Q: The target is a MerR family transcriptional regulator from Bacilli.

Target sequence: MKTIQEVAKQFNVSTRTIRYYEELGLLSPHRSSTNQRTFSKKEMAKLKLIFRGKRYGFSLEEIKEMVLLFDFDRSGIQQLERTVAYGNQKIQEIESKIAELTQMKKELQQLHGMFSEKLLTLKGEMHDE

Starting minibinder: SSDLEEDVRLLLEVAEEMVEEGDDPASVKTILAWLAYFILGPGEEPRAAIEELFERFERYLERRRRRQ

Here is the predicted structure of the unmutated complex.
Amino acid sequence: MKTIQEVAKQFNVSTRTIRYYEELGLLSPHRSSTNQRTFSKKEMAKLKLIFRGKRYGFSLEEIKEMVLLFDFDRSGIQQLERTVAYGNQKIQEIESKIAELTQMKKELQQLHGMFSEKLLTLKGEMHDE
Amino acid sequence: SSDLEEDVRLLLEVAEEMVEEGDDPASVKTILAWLAYFILGPGEEPRAAIEELFERFERYLERRRRRQ
Repeated sequence: MKTIQEVAKQFNVSTRTIRYYEELGLLSPHRSSTNQRTFSKKEMAKLKLIFRGKRYGFSLEEIKEMVLLFDFDRSGIQQLERTVAYGNQKIQEIESKIAELTQMKKELQQLHGMFSEKLLTLKGEMHDE
Repeated sequence: SSDLEEDVRLLLEVAEEMVEEGDDPASVKTILAWLAYFILGPGEEPRAAIEELFERFERYLERRRRRQ
């Protein structure tokens, strides 16, 4: 069992962020005899799911569904199906971004080449003086 | 790394708790696979950690059967 301070430190987030996830229904920490939040290993696993999902660019609603299915889908099959569906959509979004960035890189390379050539020409003309 | 070993221990303990609560071990293996791949991620180092996780879970299941 970990305290909210230990959890916040481990995940490098504020305790306010952890309380926000509880408010959303993603976490259900226990209360100690001193009325302090304590987080089980299951709650720690849910936090790992939340932060990994954010890293991959999933929306909060997609993450919420994955976390809730973890609690209710004892076979794990629905979790895999939803993850594959969300993953397919996210991969397509990333592929589109890569195409956009690739085109931007090509345009910047062309501009850089043009300015580099101009600079060399101007420096060569100065030496001919 | 120490973060991967900590995650392996966490995931193993969650899987063991599910079995002790009465979940079918085959179903727990499926959930454990999903947790492991999603939380630990792709790559060579995570792959070795995932293999270790499943080896330890199989040893847990074997010990549990002997307790009957």

A: All structures and binding effects discussed here are predicted, not measured.

Q: What happens with isoleucine in place of the binder's Glu13, lysine in place of Ser27 and threonine in place of Leu40?

A: Glu13 forms a salt bridge with target Lys41, Ser27 grazes target Arg74 and Ser75, and Leu40 makes no lasting contact. The variant is predicted to weaken binding greatly, with no reliable placement on the target. Losing the charge pair may contribute. The starting design remains the parent.

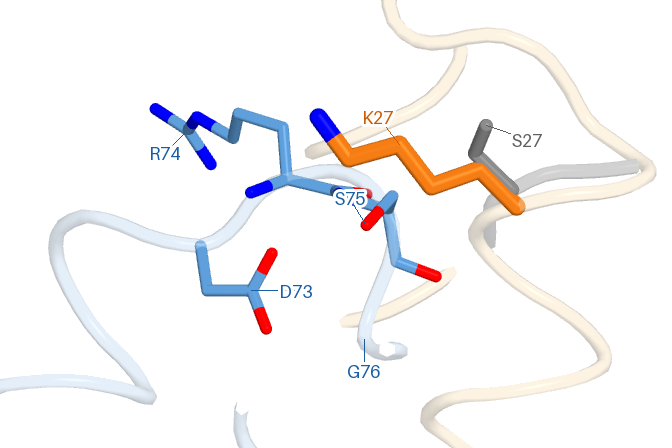
Lysine (orange) in place of Ser27 (gray), overlaid on the parent's pose near target Arg74 and Ser75 (blue). Here and below, any dashes link polar atoms that lie close in one sampled model; the discussion ignores those that don't recur across predictions.

Q: And glutamine in place of Met18, lysine in place of Glu21 and alanine in place of Leu40?

A: Only Met18 reaches the target, brushing its Arg74. Affinity is expected to fall sharply, and no convincing complex emerges. The parent's contacts don't explain this.

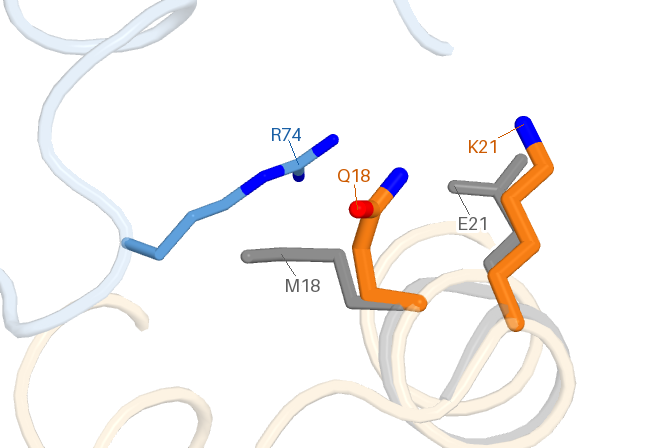
Glutamine in place of Met18 and lysine in place of Glu21, overlaid on the parent's pose near target Arg74.

Q: What about glutamine in place of Glu13, valine in place of Ile31 and phenylalanine in place of Trp34?

A: Glu13 pairs with target Lys41, and Ile31 rests on target Phe70 and the Arg74 to Gly76 loop. Trp34 sits against target Leu49, Met66, Gln79 and Leu80, hydrogen bonding to Thr83. This variant is predicted to weaken binding, and its placement is uncertain. Phenylalanine cannot make that hydrogen bond, though any of the mutations could be responsible.

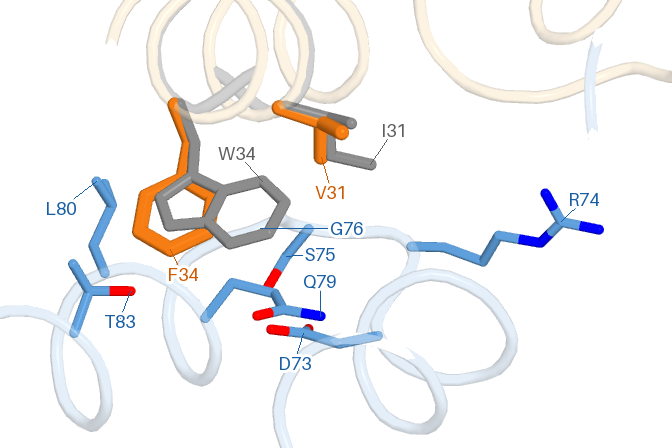
Phenylalanine in place of Trp34 and valine in place of Ile31, overlaid on the parent's pose near target Gly76, Leu80 and Thr83.

Q: How about methionine in place of both Ile31 and Phe38?

A: Ile31 lies against target Phe70 and the nearby loop, while Phe38 fills a target pocket of Leu49, Arg52, Gly53, Tyr56, Phe58 and Met66. Predicted binding is about unchanged, so the parent stays. Met31 keeps target Phe70 and Arg74, and Met38 keeps only Leu49. The contacts don't explain why thinner packing is tolerated.

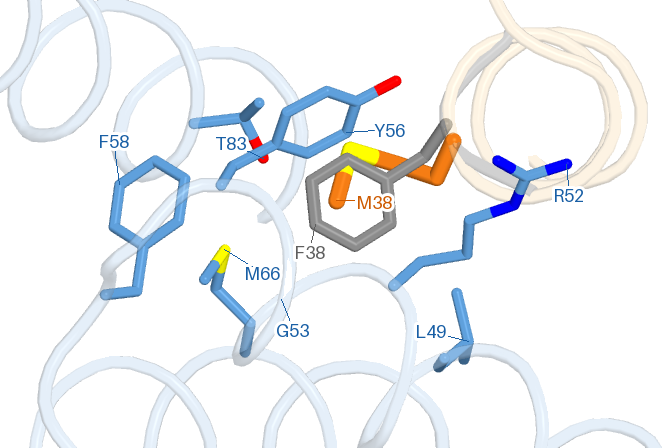
Methionine in place of Phe38, with target Leu49, Tyr56, Phe58 and Met66.

Q: And glutamine in place of Glu6, glutamate in place of Asp7 and alanine in place of Val14?

A: In the binder's first helix, Glu6 skims target Lys2 and Gln10, Asp7 forms a salt bridge with target Lys48, and Val14 touches target Lys41. By the model, this variant is less likely to bind, and it finds no settled position. Altered salt bridge geometry or lost valine packing could be the cause.

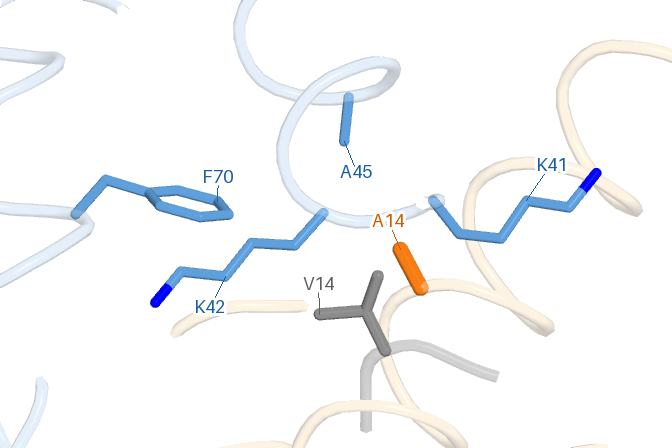
Alanine in place of Val14, with target Lys41, Lys42, Ala45 and Phe70.

Q: What of aspartate in place of Glu17, tyrosine in place of Phe38 and alanine in place of Leu40?

A: Only Phe38, in its pocket, steadily touches the target. The mutations are expected to reduce affinity greatly, leaving no dependable pose. A hydroxyl may suit that largely nonpolar pocket poorly. However, each variant replacing Leu40 fares badly, so that leucine might support the binder's fold.

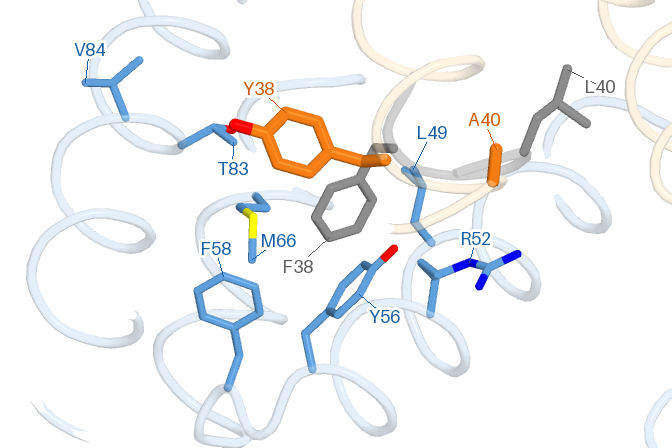
Tyrosine in place of Phe38 and alanine in place of Leu40, overlaid on the parent's pose with target Leu49, Tyr56 and Met66.

Q: What does threonine in place of Ile50 do?

A: Ile50, in the binder's third helix, has no regular target contact. The mutation is predicted to strengthen binding, and this variant becomes the parent. Thr50 also stays off the target, but binder Met18 now meets target Phe70. The effect is presumably indirect, perhaps through how the helices settle together.

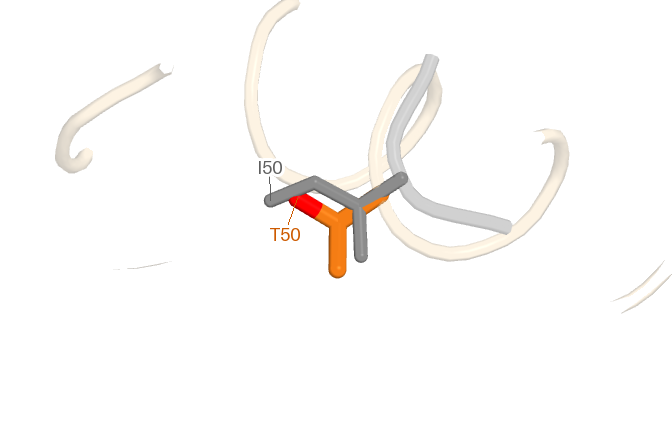
Threonine in place of Ile50, with no target residue close enough to show.

Q: And phenylalanine in place of both Asp7 and Trp34?

A: Asp7 pairs with target Lys48, and Trp34 both presses against and hydrogen bonds to target Thr83. The model makes this variant far less likely to bind and cannot place it reliably. Phenylalanine offers neither polar interaction, which may explain the loss.

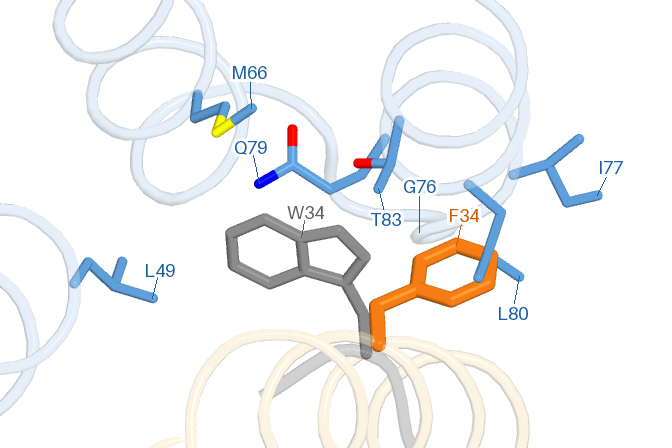
Phenylalanine in place of Trp34, overlaid on the parent's pose near target Met66, Leu80 and Thr83.

Q: How about glutamine in place of Asp23, threonine in place of Ser27 and tyrosine in place of Leu35?

A: Asp23, in a binder loop, forms a salt bridge with target Arg74. Ser27 touches target Ser75, and Leu35 meets target Leu49 and Phe70. Much weaker binding is predicted, without a clear bound arrangement. Lost charge pairing and crowding by tyrosine are both plausible causes.

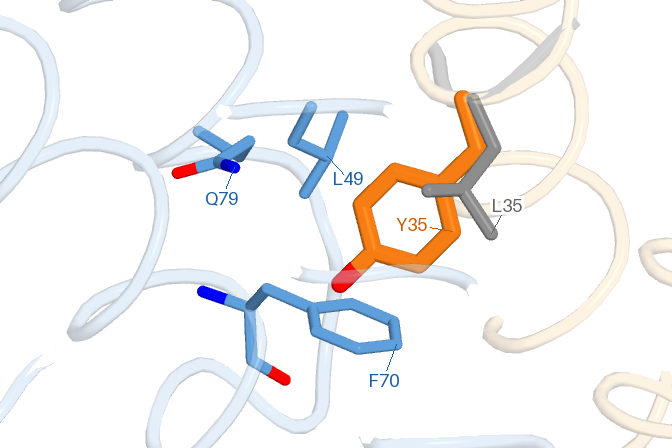
Tyrosine in place of Leu35, overlaid on the parent's pose near target Leu49, Phe70 and Gln79.

Q: What about proline in place of Asp7?

A: Asp7 holds the salt bridge to target Lys48. The mutation is expected to reduce affinity sharply, and no trustworthy pose results. Proline removes the charge and lacks a backbone amide hydrogen, so it may also disturb the first helix.

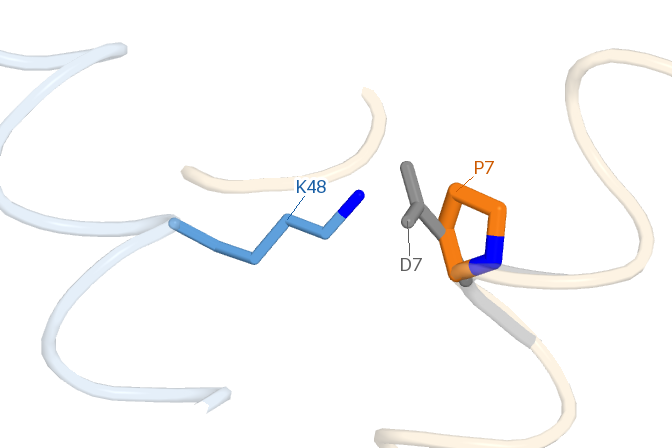
Proline in place of Asp7, overlaid on the parent's pose beside target Lys48.

Q: And leucine in place of Phe38?

A: Phe38 occupies the pocket around target Tyr56 and Phe58. Leucine is predicted to weaken binding greatly, leaving the binder's position unresolved. Since methionine is tolerated in an earlier combination, shape may matter more than aromaticity: branched leucine may fit poorly where a flat ring or flexible chain can sit.

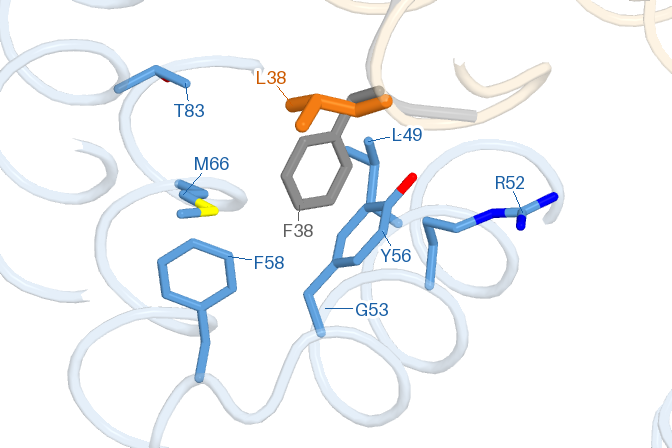
Leucine in place of Phe38, overlaid on the parent's pose among target Leu49, Tyr56, Phe58 and Met66.

Q: What happens with histidine in place of Met18?

A: Met18 lies against target Phe70. By the model, this variant is less likely to bind. His18 hydrogen bonds to the backbone of target Leu69 and touches Phe72, and the binder shifts. New contacts form, but binder Leu10 loses target Met44 and Lys48, and Val14 loses target Lys41. Those losses may outweigh the gains.

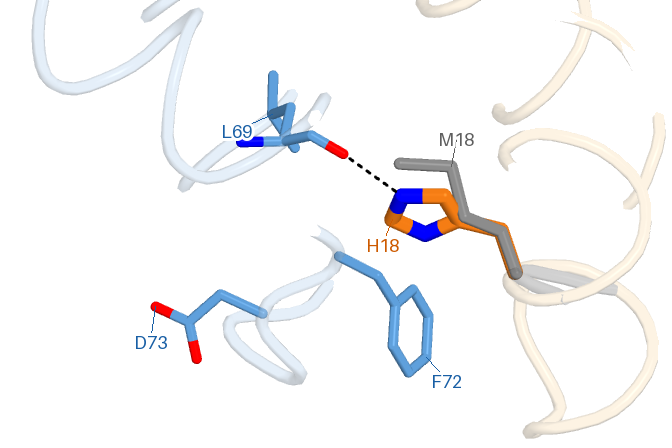
Histidine in place of Met18 near target Leu69 and Phe72, with the parent overlaid on the new pose.

Q: How about valine in place of Leu35?

A: Leu35, in the binder's second helix, rests on target Leu49 and Phe70. The mutation is predicted to weaken binding greatly, and the model cannot settle on a complex. Valine may be too short to reach this nonpolar patch, and it is also less favorable in helices.

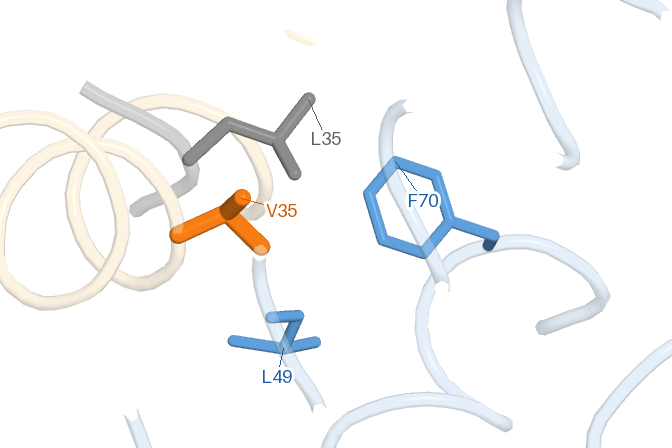
Valine in place of Leu35, with target Leu49 and Phe70.

Q: And arginine in place of Glu5, tryptophan in place of Met18 and lysine in place of Ile31?

A: Glu5 has no steady target partner. Met18 and Ile31 both touch target Phe70, and Ile31 also meets the Arg74 to Gly76 loop. The combination is expected to enhance affinity greatly and becomes the parent. Trp18 spans target Lys42 and Phe70, Lys31 touches target Arg74 and Gly76, and Arg5 stays clear. Binder Val14 and Glu17 now reach target Lys42, and Glu21 forms a salt bridge with it, while Leu35 and Ile39 lose target Leu49. The large indole may organize this new patch, but no variant isolates it.

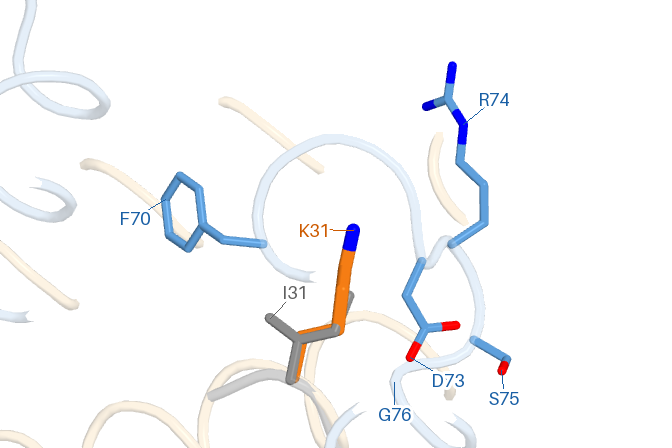
Lysine in place of Ile31, with target Phe70, Arg74 and Gly76.

Q: What does phenylalanine in place of Glu17 do?

A: Glu17, in the first helix, lies against target Lys42. By the model, this variant is far less likely to bind. Phe17 only brushes that lysine, binder Val14 and Trp18 both lose it, and Val14 also loses target Lys41. Binder Lys31 and Leu35 pick up target Leu69. A bulky, uncharged ring probably disrupts a lysine-rich patch that suits glutamate.

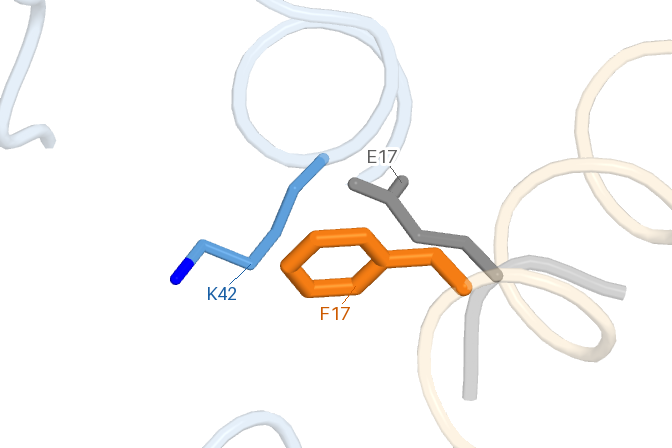
Phenylalanine in place of Glu17, beside target Lys42.

Q: What about glycine in place of Ser27 and asparagine in place of Thr30?

A: Both sit in the second helix, where Ser27 touches target Ser75 and Thr30 touches target Gly76. The pair is predicted to strengthen binding and is carried forward. Gly27 only skims the target loop, while Asn30 keeps Gly76 and hydrogen bonds to the backbone of Ser75. Binder Lys31 trades its packing for hydrogen bonds to the backbone of target Phe70 and Asp73. Glycine may make room for these polar contacts, though the two mutations' effects cannot be separated.

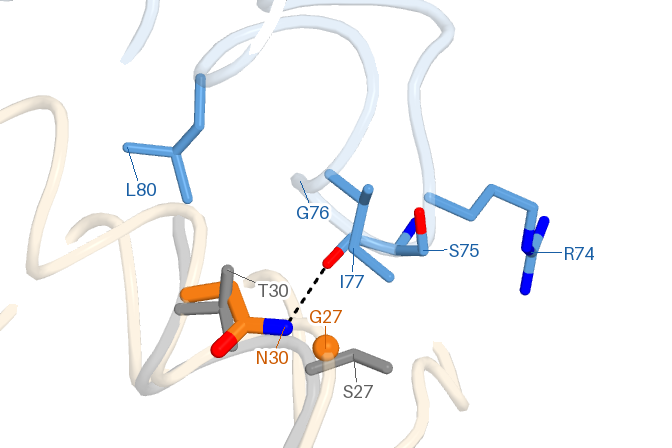
Asparagine in place of Thr30 and glycine in place of Ser27, with target Arg74, Ser75 and Gly76.

Q: Which design is best overall?

A: That last variant, predicted to bind far more strongly than the starting design. It carries Arg5, Trp18, Gly27, Asn30, Lys31 and Thr50, and its interface is modelled with confidence.

Final minibinder: SSDLREDVRLLLEVAEEWVEEGDDPAGVKNKLAWLAYFILGPGEEPRAATEELFERFERYLERRRRRQ

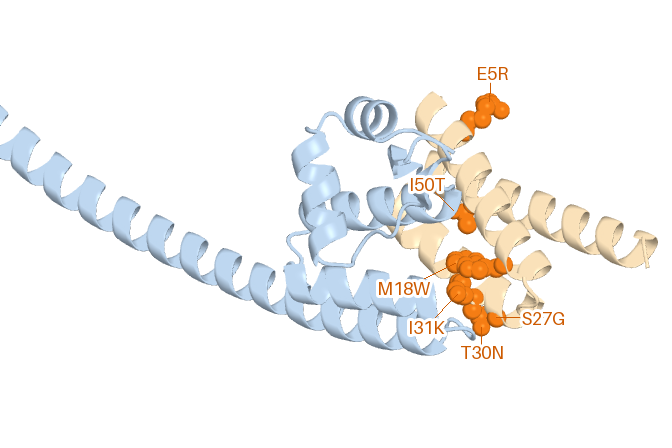
The final complex, with the target in pale blue, the binder in pale orange and the mutated side chains as orange spheres.

Q: What does this target want from a binder?

A: The predictions favor a nonpolar core on the binder's second helix: Trp34 packing and hydrogen bonding at target Thr83, Leu35 against target Phe70, and Phe38 in the pocket by target Tyr56 and Phe58. On the first helix, they favor nonpolar Leu10 and Val14, with a large ring at position 18 spanning target Lys42 and Phe70.

Around that core, acidic side chains suit the target's positive charges: binder Asp7 faces Lys48, Glu13 faces Lys41, Glu17 and Glu21 face Lys42, and Asp23 faces Arg74. Hydrogen bond donors at binder positions 30 and 31, together with glycine at 27, suit the target backbone from Phe70 to Ser75.

The predictions disfavor proline at binder position 7, phenylalanine at 17, histidine at 18, valine at 35 and leucine at 38. Replacing Trp34 or Leu40 also looks risky, though that evidence comes only from combined mutations.